# Redesigning a nanobody against an RNase H family protein

The target is an RNase H family protein from *Clostridium scindens*.

Target sequence: MYEIHIFTSVDSANTRKSKKTYQYRLTWKKEVREGTGEIEGTLHEATLQALVEAMRRINQSCKIHIHSGDRYVLNMIDSQLDRWAGNGFRTAKGEPVQSKGLWEELWRLAKGQLIITEKGE

Starting nanobody, numbered sequentially rather than by an antibody scheme: QVQLVESGGGLVQAGGSLRLSCAASGYISDDYVMGWFRQAPGKEREGVAAMKWSTSSTLYADSVKGRFTISRDKGKNTVYLQMDSLKPEDTATYYCAAAKASSWPDDIDQWGQGTQVTVSS

Backbone model:
Amino acid sequence: MYEIHIFTSVDSANTRKSKKTYQYRLTWKKEVREGTGEIEGTLHEATLQALVEAMRRINQSCKIHIHSGDRYVLNMIDSQLDRWAGNGFRTAKGEPVQSKGLWEELWRLAKGQLIITEKGE
Amino acid sequence: QVQLVESGGGLVQAGGSLRLSCAASGYISDDYVMGWFRQAPGKEREGVAAMKWSTSSTLYADSVKGRFTISRDKGKNTVYLQMDSLKPEDTATYYCAAAKASSWPDDIDQWGQGTQVTVSS
Repeated sequence: MYEIHIFTSVDSANTRKSKKTYQYRLTWKKEVREGTGEIEGTLHEATLQALVEAMRRINQSCKIHIHSGDRYVLNMIDSQLDRWAGNGFRTAKGEPVQSKGLWEELWRLAKGQLIITEKGE
Repeated sequence: QVQLVESGGGLVQAGGSLRLSCAASGYISDDYVMGWFRQAPGKEREGVAAMKWSTSSTLYADSVKGRFTISRDKGKNTVYLQMDSLKPEDTATYYCAAAKASSWPDDIDQWGQGTQVTVSS
């Protein structure tokens, strides 16, 4: 196994905290694995939860394509995640970043993986 | 087109270290992956390490995990491979490679000419 695609979705575009149903799908060649769950949280927290759960099912080093309609999460993976890991997941004012625990878990799961964000076509 | 020039190869005793460099001429896009392949006589070329140019996202072959470290210096337009705890089975010609992330590793845009690494027992 060398290349995996992860697709995430959330049942609502509402960014405020509320009950969200999230889904993810992993594909590798002709294989498909899916999962779903619920979270009381923001849109981004639901997206992160889906991504974290999908990543937990990967048990070997891979090239991973992340597909999501949540461009904020994809942009933060590309622009901020390294910096946060280097500074203890804190904002410029020294406060913990929002959803710090989910970002920390994503960082831990991404070690040894080549991560490519796919921002839509 | 980007041109790639490797350096830093040589003869080293088992347990020793070497640092390979790959200097790129020209602009490297943020959506590129750069990395190292190796080929021993009579064997197929294999991927060793890869790194996204824009982030710290990295991937290693299982045979080198914990011993080799890929890194880059954007200011010098250079990718490095720190090779520690070298073994005779690491003896090979090492090639630097670059491609768009979507094409890595199946369709490489540019190869270096290679640098020889020989590890004596």

All structures and binding outcomes here are computed predictions, not measurements.

## Round 1: S57P, S103K, P105I

The S57P/S103K/P105I variant is predicted to bind far less tightly than the starting design, which remains the current lead. In the binder's CDR2 loop, Ser57 originally hydrogen-bonds to the backbone of target Gln113 and Ile115. In CDR3, Ser103 grazes target Lys63 and Pro105 rests against target Tyr2. The variant has no reliably modelled complex. Proline cannot donate hydrogen bonds, making S57P a suspect, though no swap is isolated.

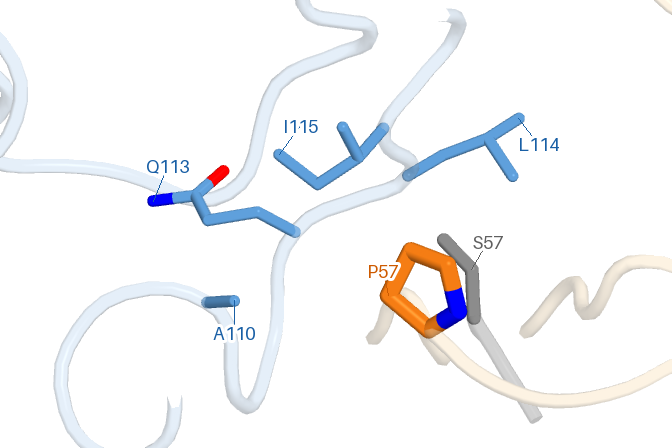
S57P near target Gln113, Leu114 and Ile115, with the old side chain gray, the new one orange and target residues blue. Throughout, dashed lines are the polar contacts of just the one model drawn; only those that persist from model to model count as bonds in the text.

## Round 2: S57K, T58Y, L59I

Relative to the current lead, S57K/T58Y/L59I seems to strongly disfavor modelled complex formation. Besides Ser57, it replaces binder Thr58, which skims target residues 112–114, and Leu59, which lies against target Ser61, Cys62 and Leu114. No credible arrangement emerges, perhaps because lysine and tyrosine crowd the target backbone.

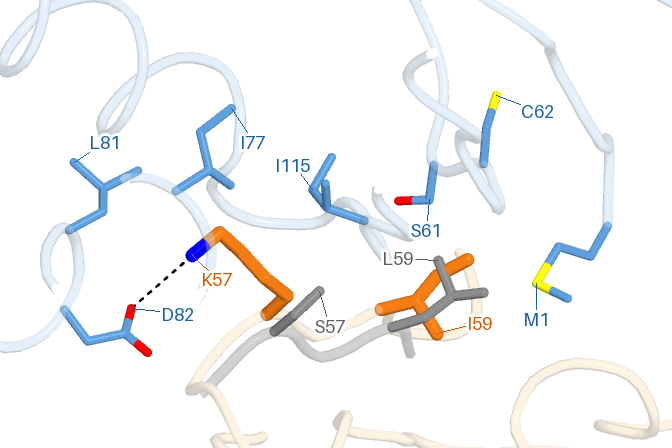
L59I and S57K near target Ser61, Cys62 and Ile115.

## Round 3: P105D, D106N

The P105D/D106N change seems to help predicted binding, and both swaps are carried forward. Binder Asp106 sits near target Glu3, pairing two negative charges, whereas neutral Asn106 only brushes it. Binder position 105 trades contact with target Tyr2 for Met1. Relief of repulsion is a plausible explanation, but either swap could contribute.

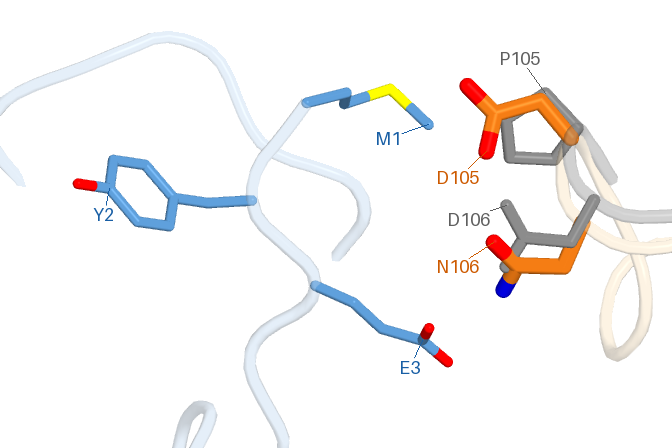
P105D and D106N beside target Met1, Tyr2 and Glu3.

## Round 4: V33F, K52N, T55K

Benchmarked against the current lead, V33F/K52N/T55K ranks far lower for predicted binding. In the lead, CDR1's Val33 meets target Leu114, while CDR2's Lys52 forms a salt bridge with target Asp78 and binder Thr55 leans on that same aspartate. The variant cannot be placed reliably, and with three contacts altered, the cause stays open.

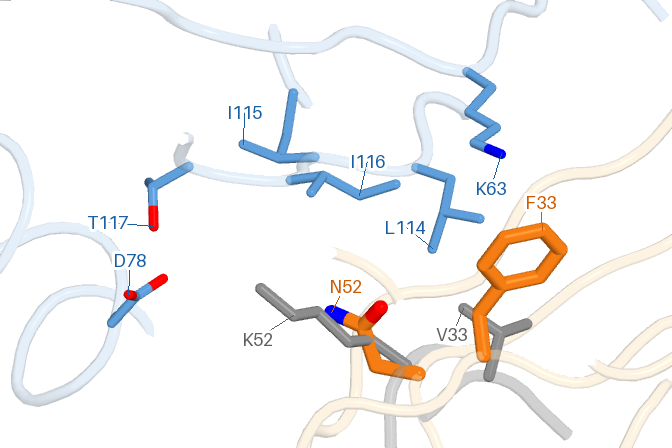
K52N and V33F near target Asp78 and Leu114.

## Round 5: K52R, S56Y, W104S

The predicted grip of the K52R/S56Y/W104S variant loosens, so the current lead stands. Binder Arg52 keeps the salt bridge, adds a hydrogen bond to the backbone of target Ile115 and touches target Ile116. Binder Leu59 also gains contact with target Lys63.

However, binder Tyr56 merely lies against target Asp82 and Trp107, where serine hydrogen-bonds to Asp82 through both backbone and side chain. Binder Ser104 loses tryptophan's backbone hydrogen bond to target Lys63. These losses may outweigh the gains.

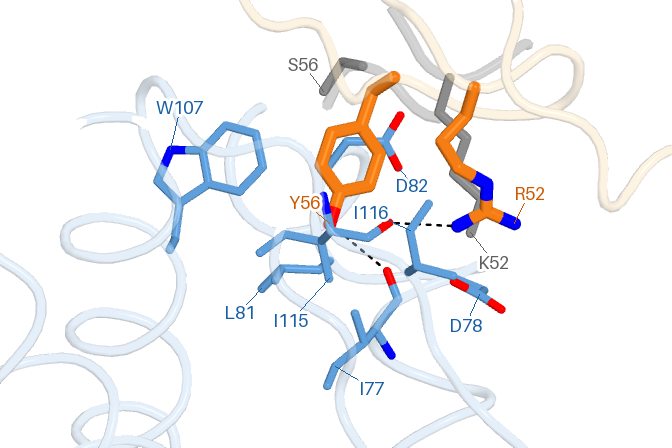
K52R and S56Y near target Asp78, Asp82, Trp107 and Ile115.

## Round 6: S56V, S102H

The S56V/S102H variant is expected to bind far less tightly than the current lead, and yields no dependable structure. Valine lacks the hydroxyl that binder Ser56 offers target Asp82. Histidine adds bulk where binder Ser102 only grazes target Lys63 and His65. Either could be responsible.

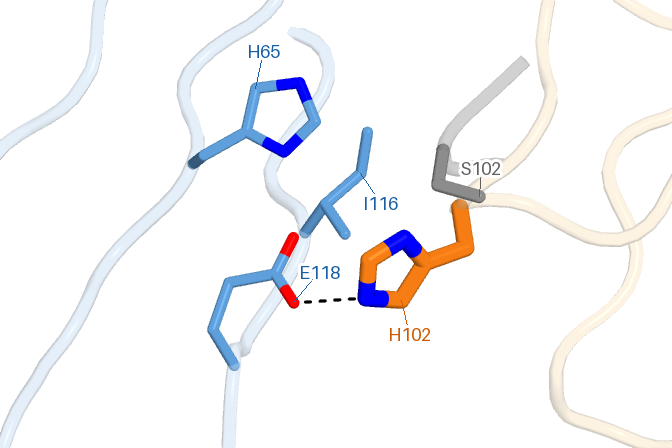
S102H near target His65, Ile116 and Glu118.

## Round 7: V33F, S102D

Relative to the current lead, V33F/S102D is predicted to strongly disfavor complex formation. The new contacts cannot be modelled with confidence. Phenylalanine may be too large where binder Val33 meets target Leu114, consistent with round 4, but the new charge at binder position 102 could also matter.

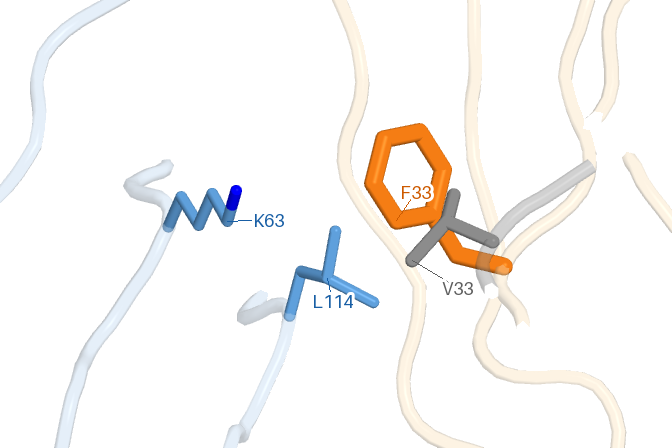
V33F beside target Lys63 and Leu114.

## Round 8: T55V

The T55V swap seems to hurt predicted binding badly, leaving no trustworthy complex. Binder Thr55 rests against target Asp78, and valine keeps its shape while replacing the hydroxyl with a methyl. A polar group may suit this acidic neighbor, although the lead shows no hydrogen bond there to explain so large a loss.

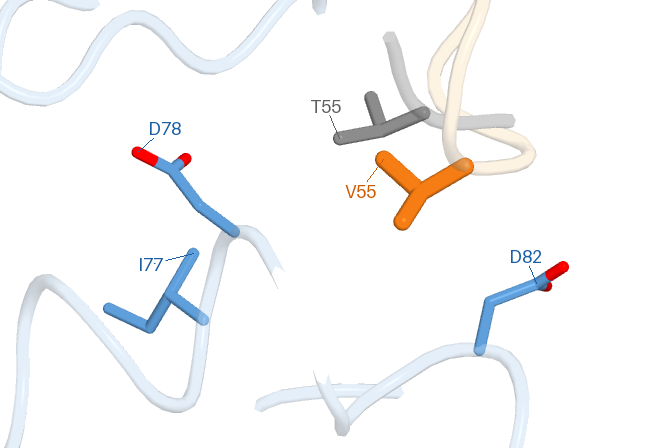
T55V near target Ile77, Asp78 and Asp82.

## Round 9: T58S

Benchmarked against the current lead, T58S ranks higher for predicted binding and is kept. Binder Thr58 only skims target Gly112, Gln113 and Leu114, whereas Ser58 forms a backbone-to-backbone hydrogen bond with Gln113. The side chain's role is probably indirect: a smaller, unbranched residue may let the two backbones settle together more comfortably.

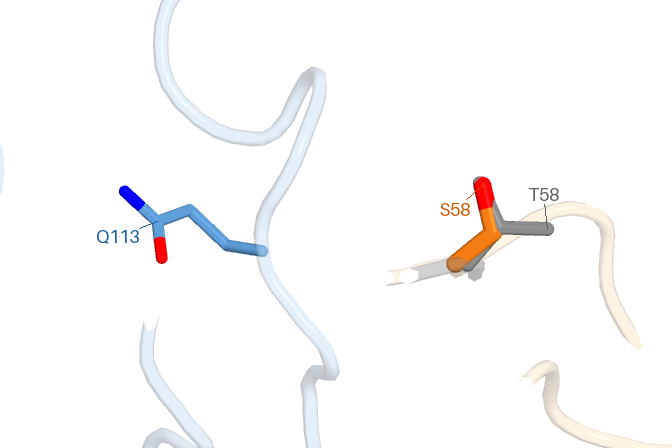
T58S beside target Gln113.

## Round 10: A101D, S102N, S103K

The modelled grip of the A101D/S102N/S103K variant tightens, making it the current lead. In CDR3, Asp101 lies against target Ile116 just as alanine does, and Lys103, like serine, grazes target Lys63. Binder Asn102 extends its light contact from target Lys63 to His65, Ile116 and Glu118. Meanwhile, binder Lys52 loses its salt bridge to target Asp78. These contacts do not explain the gain.

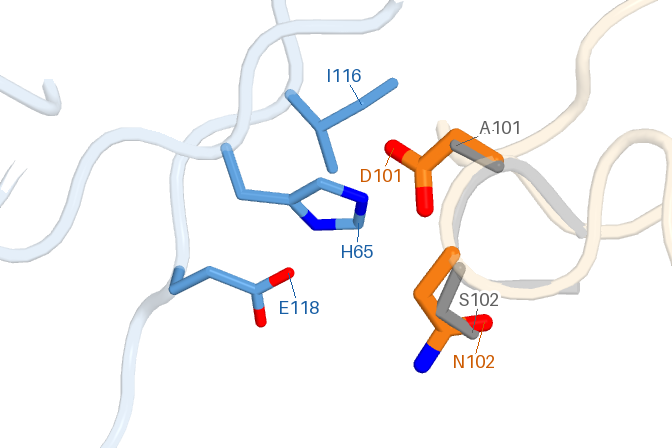
A101D and S102N near target His65, Ile116 and Glu118.

## Round 11: S56F

Taken alone, S56F is predicted to make binding far weaker than in the current lead. The ring reaches target Leu81, Asp82, Trp107 and Ala110, but serine's hydrogen bonds to Asp82 disappear, as do those from binder Ser57 and Ser58 to target Gln113.

Binder Lys52 gains contact with target Leu114, and binder Lys52 and Thr55 now bond to the target backbone at Ile115 and Asp78, respectively. The ring seems to shift CDR2 at a cost these additions cannot repay.

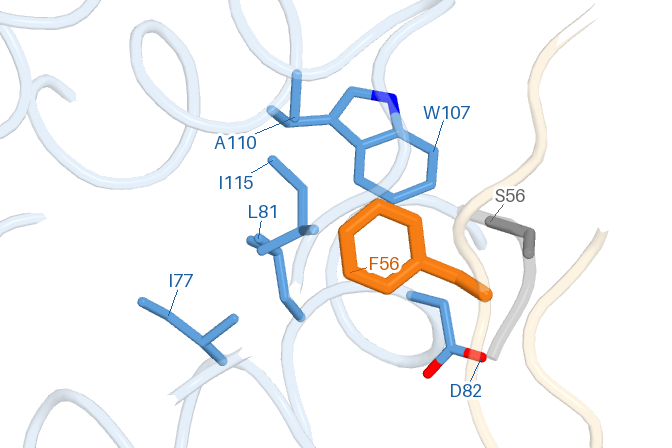
S56F among target Leu81, Asp82, Trp107 and Ala110.

## Round 12: S57H, S58I

Relative to the current lead, S57H/S58I seems to strongly disfavor the computed complex. Binder His57 lies against target Leu114 and Ile115, and binder Ile58 only brushes target residues 112–114. Both positions lose their hydrogen bonds to the target backbone, the likely cause. Binder Asp105 gains a salt bridge to target Lys63, and binder Leu59 meets target Ser61, without compensating.

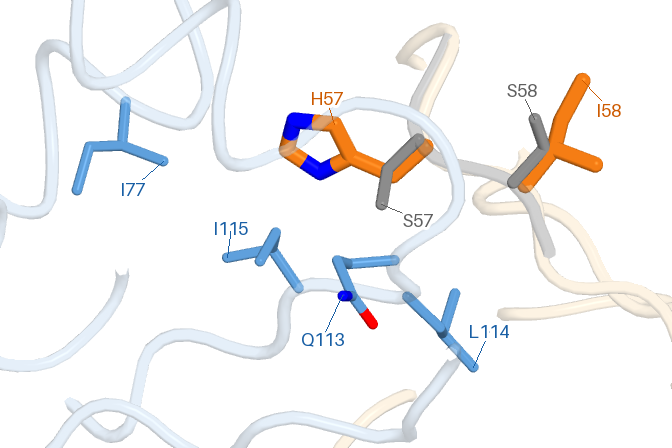
S57H and S58I along target Gln113, Leu114 and Ile115.

## Round 13: S56L, S58T

The S56L/S58T change seems to hurt predicted binding severely. Binder Leu56 touches target Asp82 and retains the backbone hydrogen bond, but loses the side-chain one. Binder Thr58 keeps its backbone bond to target Gln113, so that bond does not strictly require serine, and binder Leu59 gains contact with target Ser61. The missing hydroxyl at position 56 is a likely factor, though reversing T58S may contribute.

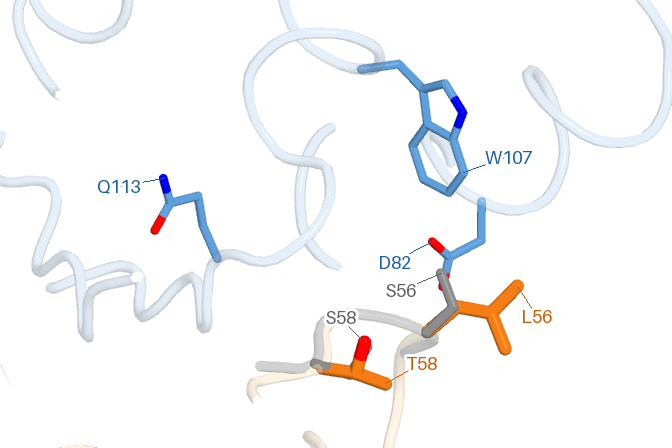
S56L and S58T near target Asp82, Trp107 and Gln113.

## Round 14: S57R

Benchmarked against the current lead, S57R ranks far lower for predicted binding, with no convincing placement on the target. Binder Ser57 bonds to the backbone of target Gln113 and Ile115 at close range, and long, charged arginine probably cannot fit that geometry.

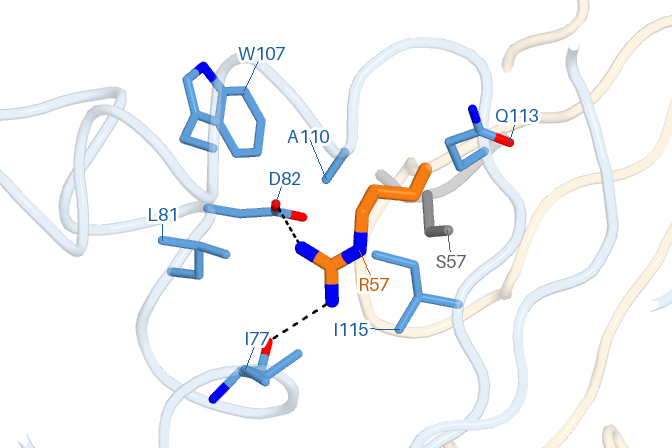
S57R near target Asp82, Trp107, Gln113 and Ile115.

## Round 15: V33P

The predicted grip of the V33P variant loosens sharply, and its bound structure is uncertain. Proline may disturb binder Val33's contact with target Leu114, or distort the nanobody itself by constraining the backbone and removing an amide hydrogen.

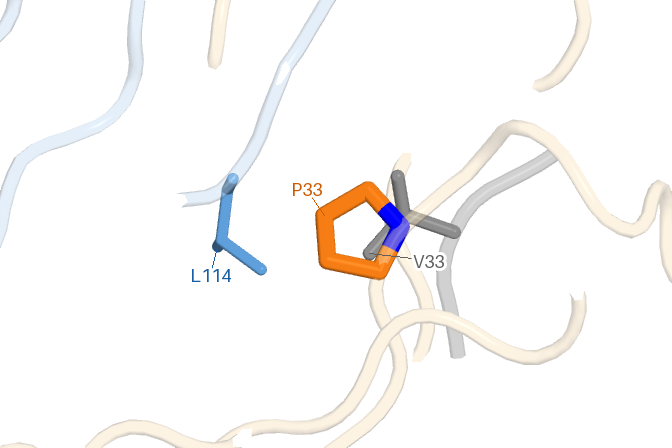
V33P beside target Leu114.

## The resulting design

The best design carries T58S, A101D, S102N, S103K, P105D and D106N. It ranks far above the start for predicted binding, and its interface is modelled with confidence.

Final sequence: QVQLVESGGGLVQAGGSLRLSCAASGYISDDYVMGWFRQAPGKEREGVAAMKWSTSSSLYADSVKGRFTISRDKGKNTVYLQMDSLKPEDTATYYCAAAKDNKWDNDIDQWGQGTQVTVSS

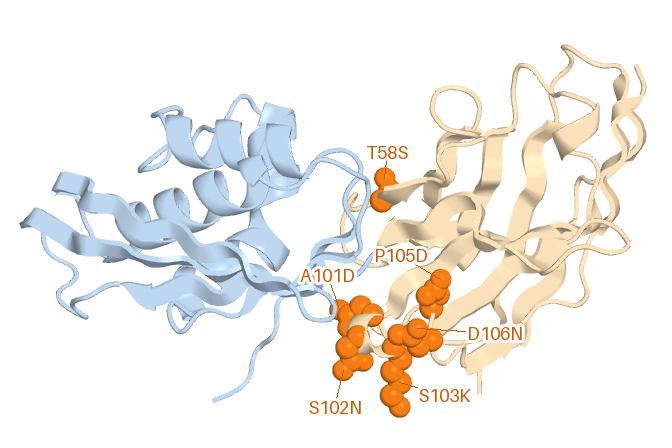
The whole final complex, with the target pale blue, the binder pale orange and side chains that differ from the start as orange spheres.

## What this target wants

The predictions favor small, polar side chains at binder positions 55–58. Thr55 rests against target Asp78, Ser56 hydrogen-bonds to target Asp82, and Ser57 and Ser58 engage the target backbone at Gln113, with Ser57 also reaching Ile115. Nearby, the binder's aliphatic Val33 and Leu59 cover target Leu114, and framework Lys65 hydrogen-bonds to target Ser61. The salt bridge from binder Lys52 appears dispensable.

CDR3 seems more adaptable. Its Asp101 meets target Ile116, while its Trp104 and Asp105 lie against target Met1, and the Trp104 backbone bonds to target Lys63. The favored design has a neutral residue at binder position 106, near target Glu3, although every CDR3 preference comes from combined swaps.

The predictions argue against bulky or hydrophobic replacements at binder positions 55–58, and against proline, and possibly phenylalanine, at position 33. Above all, they favor preserving CDR2's close hydrogen bonds over trading them for extra packing.